# A helical minibinder against a MarR family regulator

A tyrosine projects from a helix of the target, a MarR family DNA-binding transcriptional regulator from Actinomycetes, offering its ring to a 70-residue minibinder. Nothing here was tested in the laboratory: the structures and all effects on binding are computed.

Target sequence: MASTMQDTLSELGRIVQSYQAANDDTDRETARILRVNRTDLRCLELLLDSGGVTPRSLGDRLGLTTGSVTAMLDRLERLGFLTRNPHPDDGRKLVVTITSQGAERCYALFAPLVDEGSRVMAEQFTVDELQLAIRFLRTLTDVQNRHVSRLADHGR

Starting binder: DDIPDFLDEEQALKLLKVYYNEYKIALLTGASEEEIEKKRSAAVKIYEKFSKKFGKNPGAEKIKEFIESS

Here is the predicted structure of the unmutated complex.
């Protein structure tokens, strides 16, 4: 009986790792098709979700130095993915926004997976089962984010 | 103005907001009348595809109203 919990948690850990590897593979192929690097892809995803972000916020969220953020933004702007414009509340600050062309290119690659995943999940699971899965994924994400924070402090 | 057929309503609304924001930026920065109209036309086309697929959405209707009054 006690080993049943331990066996289940071990299997869960293996499945989570397998899922993470599949996500990593998806990101690698997505970045390759868009001709951007993995950090660039994270930037574009943040811009799709947020509508507009300052360069400082991007640096903080992506773990980049100011110089690395500037280089990334220069590259992505040259490729047509984003623009930098004055902040409406403070003209001394810049706001970074994704272009319509950039958004269309990203969604053309993201949307087929979301569509197939939604169809498969709706076919195989009840609403109650999916609500349990949502709670599980929120819990796992929170655990992982706390671990990321601990790792960021490591080696000082 | 391509909207991928697979977009759900939330993603499609985000895409519409991107087009709307580009139109607003063109207005704010004093772009040429030709560029402003290009951005306006693109936003209208995306709104029309959105509305046809998803029907009325409060956020999308606010965007439509802004574009028509500009």
């Amino acid at each position: 009986m006690a080993s049943t919990m331990q066996d289940t948690l071990s299997e869960l850990g293996r499945i989570v790792q397998s899922y993470q590897a599949a996500n990593d593979d998806t990101d690698r192929e997505t970045a390759r098709i868009l001709r951007v690097n993995r950090t660039d892809l994270r930037c574009l995803e943040l811009l799709l979700d947020s509508g507009g972000v300052t360069p400082r916020s991007l640096g903080d969220r992506l773990g980049l130095t100011t110089g690395s953020v500037t280089a990334m933004l220069d590259r992505l702007e040259r490729l047509g993915f984003l623009t930098r414009n004055p902040h409406p509340d403070d003209g001394r600050k810049l706001v970074v926004t994704i272009t319509s062309q950039g958004a269309e290119r990203c969604y053309a690659l993201f949307a087929p997976l979301v569509d197939e995943g939604s169809r498969v999940m709706a076919e195989q699971f009840t609403v109650d089962e999916l609500q349990l899965a949502i709670r599980f994924l929120r819990t796992l994400t929170d655990v992982q984010n706390r671990h990321v924070s601990r790792l960021a402090d490591h080696g000082r | 103005d391509d909207i991928p057929d697979f977009l759900d309503e939330e993603q499609a609304l985000k895409l519409l907001k991107v087009y709307y924001n580009e139109y607003k930026i063109a207005l704010l920065t004093g772009a040429s009348e030709e560029e402003i109209e290009k951005k306006r036309s693109a936003a209208v086309k995306i709104y029309e595809k959105f509305s046809k697929k998803f029907g009325k959405n409060p956020g999308a209707e606010k965007i439509k109203e802004f574009i028509e009054s500009s």

That tyrosine, Tyr107, meets Leu7 in the binder's N-terminal loop and Gln11 and Leu15 in its first helix. The binder helix continues past target Ser100 to a strand bearing Asn85. Each trial mutates the binder and is compared with the parent sequence, the best design up to that point.

## The first helix along the target helix

Trial 1 is Gln11Tyr+Glu22Asp. Binder Gln11 rests against target Tyr107, while Glu22 lies over target Thr99 and Ser100, hydrogen bonding to the serine's side chain and backbone. The variant ranks far lower and cannot be placed reliably on the target. Aspartate may be too short for those bonds, or tyrosine too bulky; the pair does not separate these possibilities.

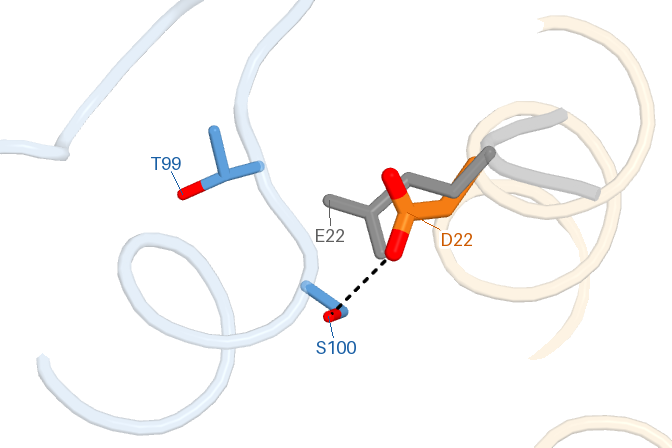
Glu22Asp beside target Thr99 and Ser100, with the old side chain gray, the new one orange and target residues blue. Here and below, any dashes link polar atoms that lie close in one sampled model; the discussion ignores those that don't recur across predictions.

In trial 2, Glu22Thr alone replaces the hydrogen-bonding partner of target Ser100. Predicted binding is greatly reduced, again without a dependable pose. Threonine can form hydrogen bonds, but probably lacks the reach to engage both the serine's hydroxyl and its backbone.

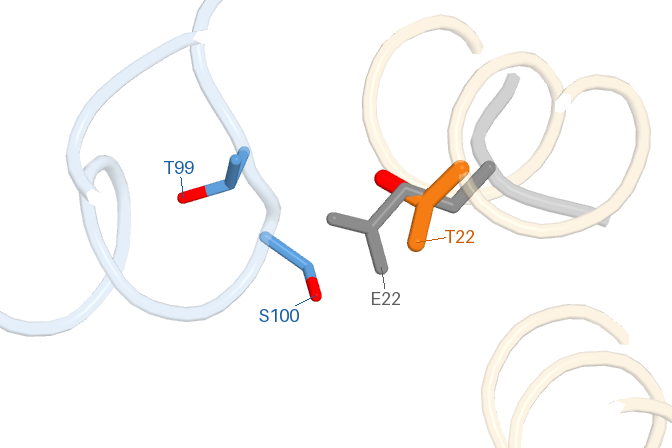
Glu22Thr with target Thr99 and Ser100.

## The N-terminal loop and the first helix

Trial 3 introduces Phe6Tyr+Asp8Leu. Binder Phe6 covers target Ala111, Pro112 and Asp115, and Asp8 grazes target Val114. Predicted binding is essentially unchanged, and the parent sequence stays. Tyr6 keeps the same partners and Leu8 settles against target Val114, so the added nonpolar contact brings no evident net benefit.

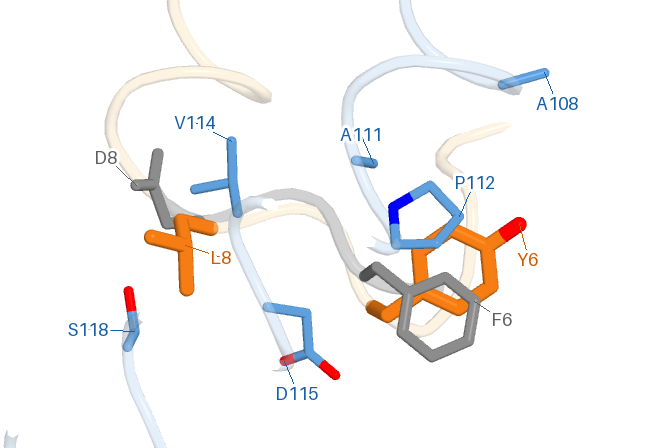
Phe6Tyr+Asp8Leu near target Ala111, Pro112, Val114 and Asp115.

Trial 4, Phe6Ile, exchanges the ring over target Ala111, Pro112 and Asp115 for a branched aliphatic group. It is expected to enhance affinity and is carried forward. Ile6 touches the same residues, so the contacts alone do not explain the gain; a compact side chain may fit better against the small alanine and proline.

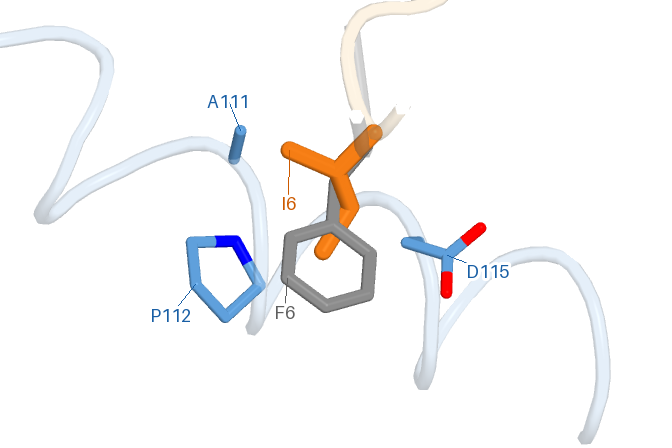
Phe6Ile beside target Ala111, Pro112 and Asp115.

Asp8Phe+Leu28His, in trial 5, alters the aspartate that skims target Val114 and a leucine that leans on target Pro88. The pair is computed to be unfavorable. Phe8 reaches Val114, but His28 has no lasting partner. Binder Ile6 leaves its patch for target Tyr107, and binder Pro4 meets target Glu104 and Tyr107. Either the rearranged loop or the lost leucine contact could be responsible.

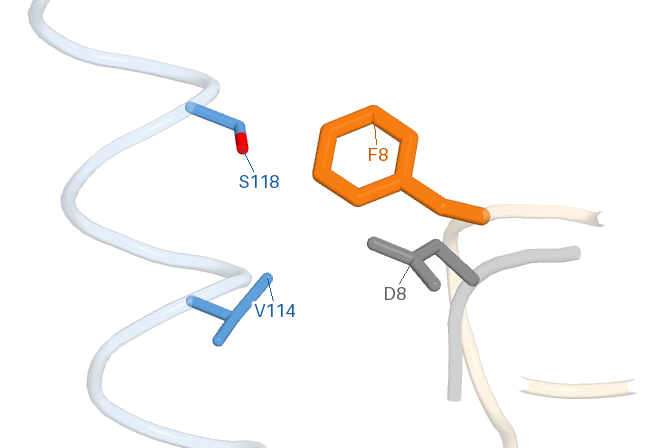
Asp8Phe with target Val114 and Ser118.

Trial 6, Ile6Phe+Glu22Ser, restores the ring beside target Ala111, Pro112 and Asp115 and replaces the glutamate bonded to target Ser100. It is far inferior by the score, and no trustworthy pose emerges. Reversing the earlier gain presumably contributes, but the resemblance to the aspartate and threonine variants suggests that serine is also too short.

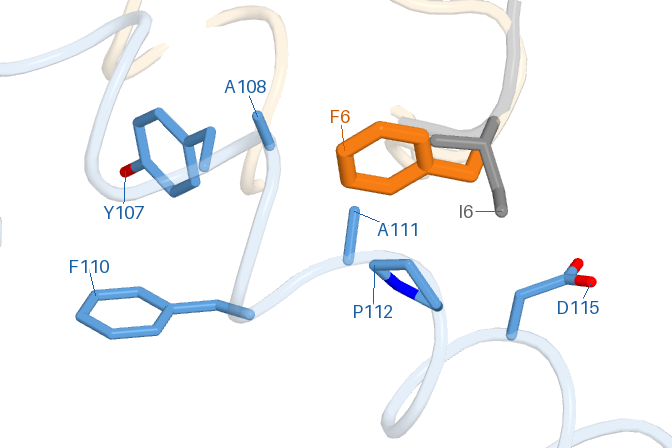
Ile6Phe laid onto the earlier design's pose, near target Tyr107, Ala111, Pro112 and Asp115.

Trial 7 makes Gln11Phe+Ile25Arg, at positions that touch target Tyr107 and Asn85, respectively. The design ranks much lower. Phe11 spreads across target Tyr107, Phe110 and Val114, and Arg25 hydrogen bonds to Asn85. The backbone of binder Leu7 bonds to target Asp115, while Ile6 again trades its patch for Tyr107. The new contacts apparently fail to compensate for the displaced loop.

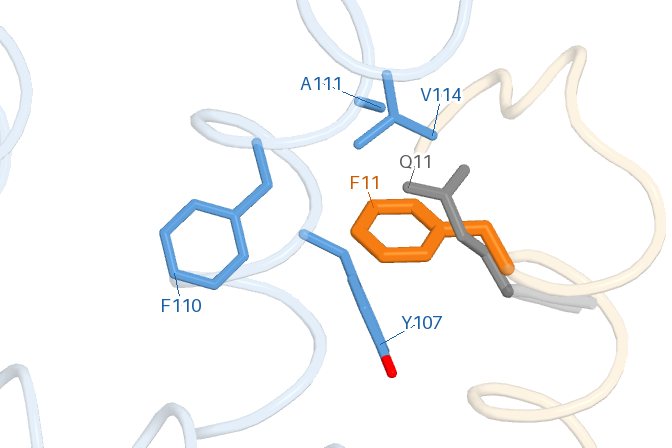
Gln11Phe among target Tyr107, Phe110, Ala111 and Val114.

## The supporting helices and the periphery

Glu33Lys, in trial 8, reverses a charge in the binder's second helix that has no persistent contact with the target. The rank is about the same, and the mutation is not kept. Lysine finds no partner either, which probably explains the indifference.

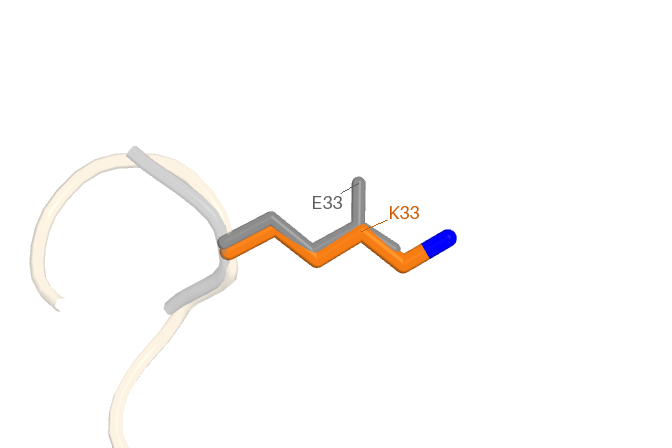
Glu33Lys, with no target residue close enough to draw.

Trial 9 applies Ile46Gln+Ser69Asn to the second and third helices, where neither old residue steadily engages the target. Predicted binding is improved, and both mutations join Phe6Ile in the parent sequence. Gln46 brushes target Glu104, Asn69 remains unengaged, and binder Gln11 now also reaches target Val114. A polar amide may be a better neighbor for the glutamate than isoleucine is, but neither mutation can be credited alone.

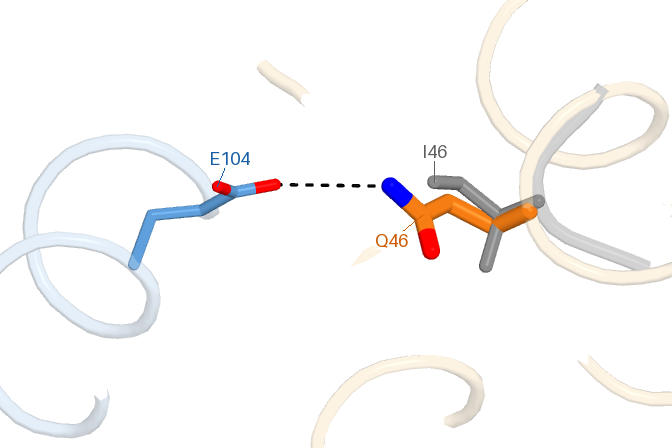
Ile46Gln near target Glu104.

In trial 10, Lys62Glu switches the charge of a third-helix residue with no regular target partner. The change is computed to be roughly neutral and is left behind. Glu62 likewise stays off the interface, where its charge seems to matter little.

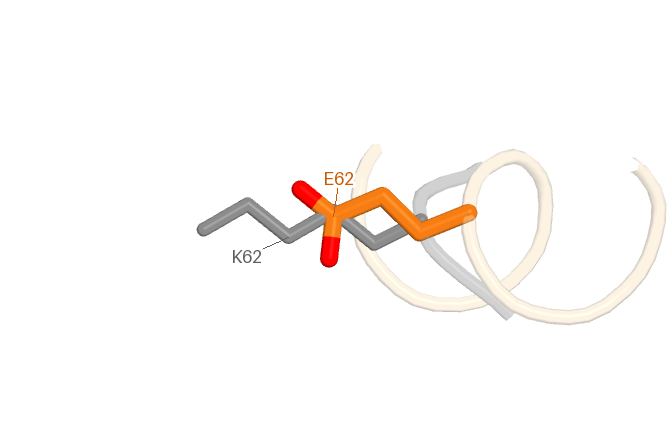
Lys62Glu, with no target residue within drawing distance.

Trial 11 is Asp2Asn. The backbone of binder Asp2 bonds to target Glu104 in the starting design, but the residue has no stable contact in the parent sequence. Predicted binding is effectively unchanged, and aspartate stays. Asn2 is equally unattached, suggesting that this end of the loop contributes little.

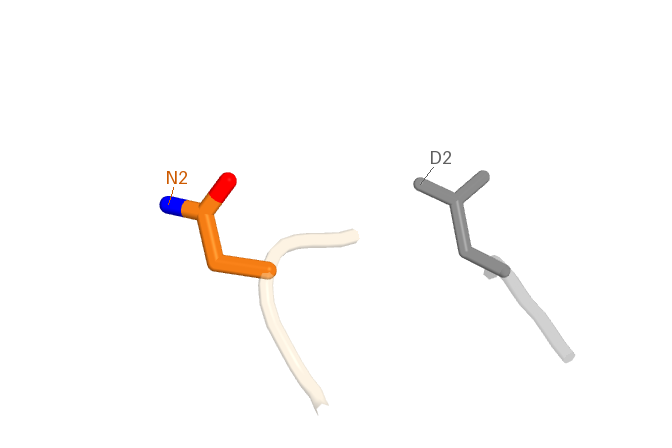
Asp2Asn, with the old binder laid onto the new pose and no target residue near enough to show.

Thr29Ile+Glu65Ala, in trial 12, changes a threonine that just reaches target Asn85 and Pro86 and a glutamate outside the interface. The variant is about level by the score and is not adopted. Ile29 makes the same glancing contacts and Ala65 none that last, so the extra hydrophobic surface probably remains largely unburied.

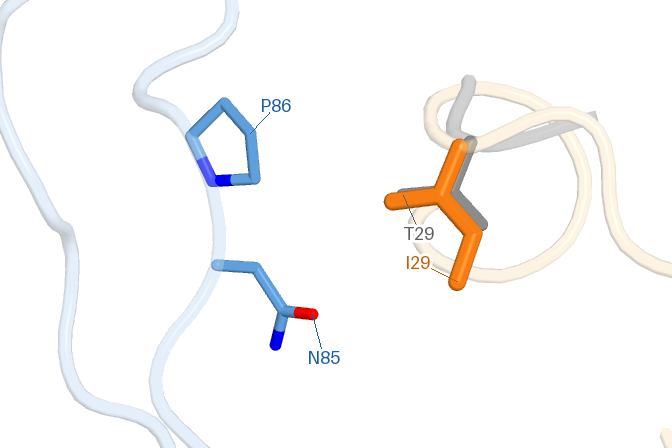
Thr29Ile beside target Asn85 and Pro86.

## The contact face of the first helix

Trial 13 isolates Gln11Phe, at a glutamate now touching target Tyr107 and Val114. The mutation is expected to reduce affinity. The ring adds target Phe110 and Ala111 as partners, and binder Ile3 and Pro4 meet target Glu104 and Ala108. However, binder Leu7 leaves Tyr107, and binder Asn21 loses a hydrogen bond to the backbone of target Gly51. Extra bulk here seems to disturb the fit elsewhere.

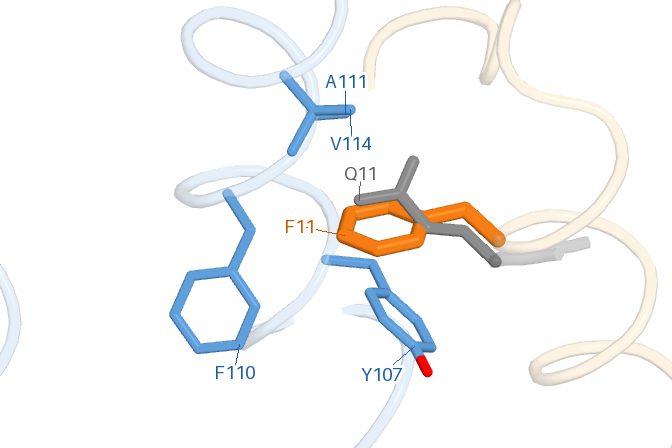
Gln11Phe with target Tyr107, Phe110, Ala111 and Val114.

Trial 14 isolates Ile25Arg, replacing a side chain seated on target Asn85 and Thr97. It ranks lower. Arg25 retains only Asn85, and the bond from binder Asn21 to target Gly51 disappears. A compact branched group probably bridges the two strand residues better than a long charged one. Both mutations of trial 7 thus carry a predicted cost individually.

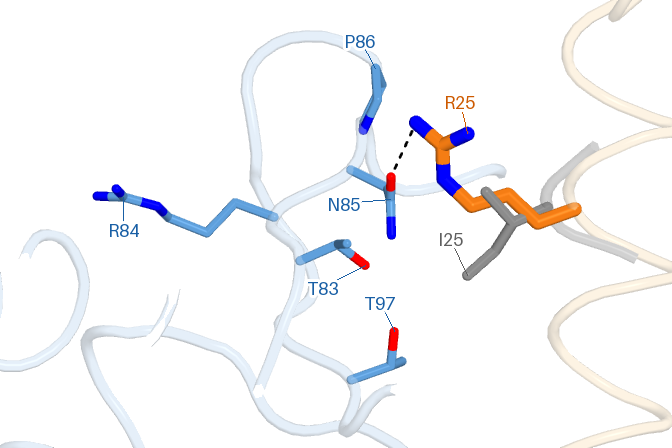
Ile25Arg near target Thr83, Asn85, Pro86 and Thr97.

Trial 15 is Tyr19Gln+Leu28Phe. Binder Tyr19 lies against target Ser100 and hydrogen bonds to Glu104, while Leu28 now only grazes target Pro88. Predicted binding is reduced. Phe28 covers target Pro86, His87 and Pro88, but Gln19 scarcely reaches the tyrosine's partners, and binder Gln11, Leu15 and Asn21 lose their holds on target Val114, Tyr107 and Gly51, respectively. Central losses plausibly outweigh the peripheral gain, though the mutations are not separated.

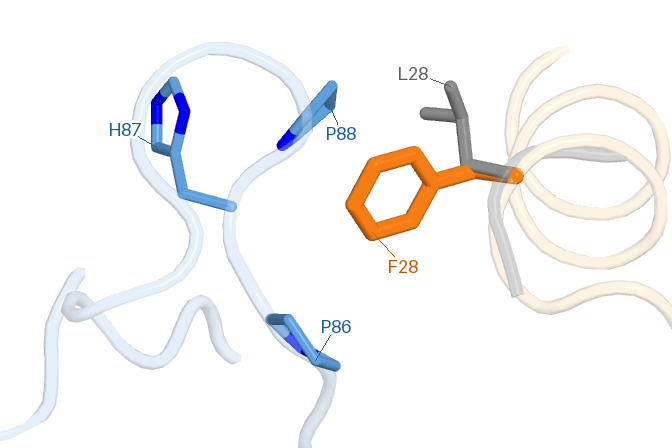
Leu28Phe beside target Pro86, His87 and Pro88.

In trial 16, Gln11Lys+Val18Tyr replaces the glutamine on target Tyr107 and Val114 and a valine nestled among target Ile98, Ser100 and Ala103. The combination is computed to be strongly unfavorable, and its position on the target is uncertain. Tyrosine may overfill the valine's space, although the new positive charge could also contribute.

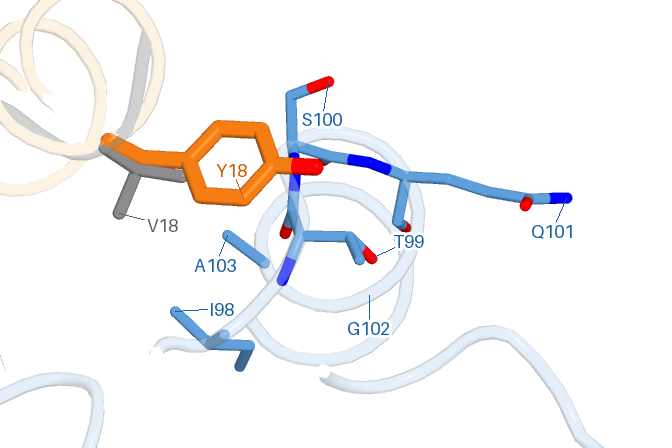
Val18Tyr laid onto the earlier design's pose, near target Ile98, Ser100 and Ala103.

## The loop's hydrophobic pair

Trial 17 combines Ile6Arg+Gln11Phe. Binder Ile6 sits on target Ala111, Pro112 and Asp115, and Gln11 on target Tyr107 and Val114. The result is inferior by the score. Arg6 finds no steady partner, not even the acidic Asp115; Phe11 contacts target Tyr107, Phe110 and Val114, and binder Lys14 also meets Tyr107. Losing the isoleucine's packing may hurt, but Gln11Phe ranks lower by itself, leaving arginine's share unclear.

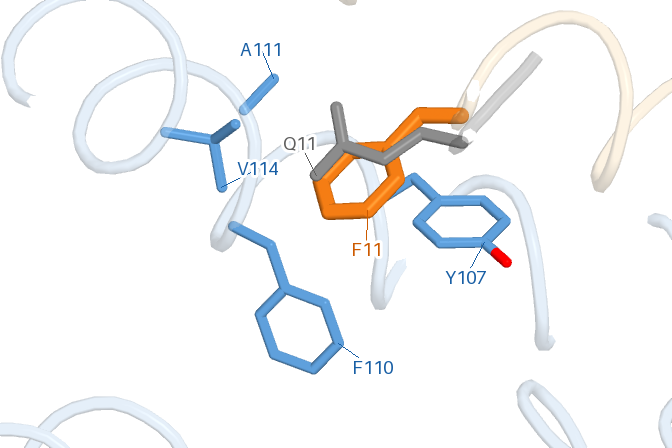
Gln11Phe alongside target Tyr107, Phe110, Ala111 and Val114.

Asp2Arg+Leu7Trp, in trial 18, alters the unattached aspartate and the leucine resting on target Tyr107. The pair is expected to reduce affinity. Arg2 remains free, Trp7 lies on target Val114, and the binder shifts, with Ile6 losing target Ala111 and Pro112 and Gln11 losing Val114. The large indole is the likelier cause, since it takes over a neighbor's contact.

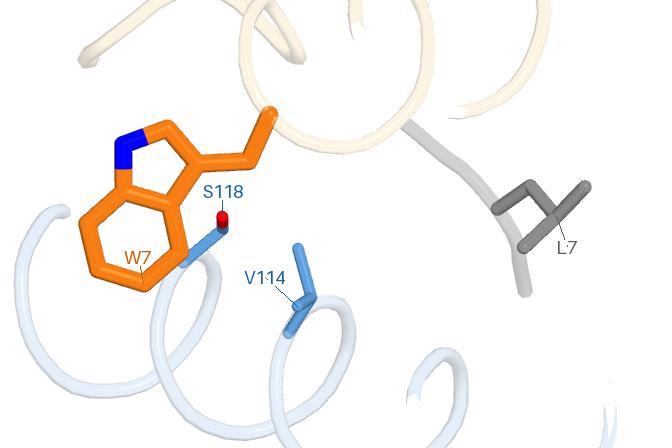
Leu7Trp near target Val114 and Ser118, with the old binder laid onto the new pose.

Trial 19, Leu7Ile+Ile25His, changes the leucine on target Tyr107 and the isoleucine on target Asn85 and Thr97. Predicted binding is sharply reduced. Ile7 moves against target Asp115 and bonds to it through the backbone, while His25 hydrogen bonds to Asn85 but misses Thr97. Binder Ile6 exchanges target Ala111 and Pro112 for Tyr107, and binder Asn21 releases target Gly51. Altered side-chain shapes may unsettle both ends of the interface, although neither mutation is isolated.

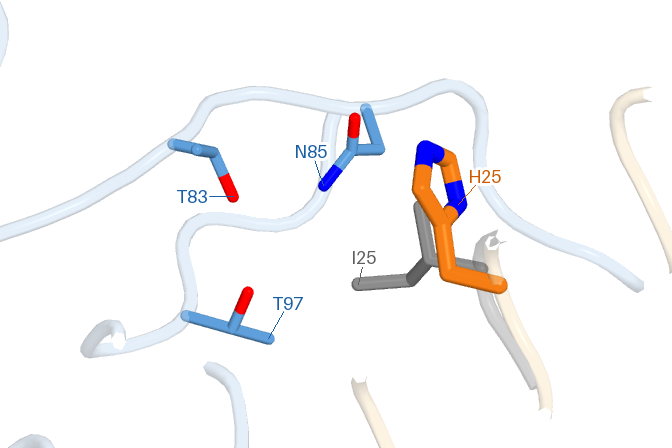
Ile25His with target Thr83, Asn85 and Thr97.

## The interface as a whole

The best design comes from trial 9 and carries Phe6Ile+Ile46Gln+Ser69Asn. It ranks higher than the starting binder, and its interface is predicted with confidence.

Final binder: DDIPDILDEEQALKLLKVYYNEYKIALLTGASEEEIEKKRSAAVKQYEKFSKKFGKNPGAEKIKEFIENS

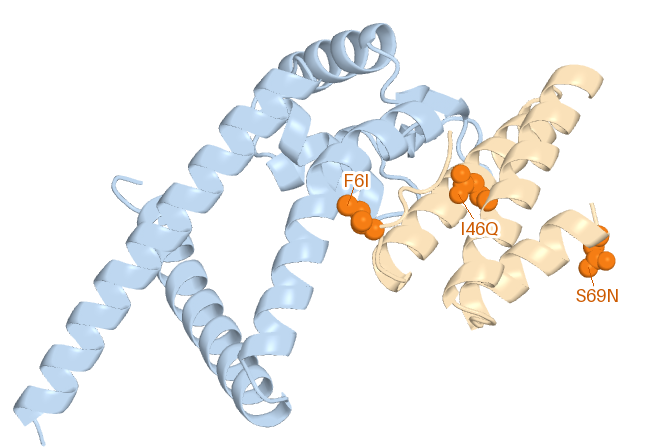
The final complex, with the target pale blue, the binder pale orange and side chains that differ from the start as orange spheres.

The predictions favor a binder helix with a nonpolar center and polar anchors. Binder Leu15 lies on target Ala103, Glu104 and Tyr107, and the small Val18 fits among target Ile98, Ser100 and Ala103. Glutamate is favored at binder position 22, where it bonds to target Ser100; every variant with a shorter residue there ranks far lower. Binder Tyr19 bonds to target Glu104, Lys14 forms a salt bridge with target Asp49, and Asn21 bonds to the backbone of target Gly51, although positions 14, 15 and 21 are never varied.

Around this center, the predictions prefer moderate size in the binder: isoleucine at 6 for target Ala111 and Pro112, leucine at 7 and glutamine at 11 for target Tyr107, and isoleucine at 25 for target Asn85 and Thr97. Binder Gln46 and Asn69 are supported only as a pair, and the charge reversals at 33 and 62 make little difference. The predictions argue against aromatic bulk at 11, arginine at 25 and, less directly, large rings at 7 and 18. Added contacts are best avoided when they pull the loop or the first helix away from its existing partners.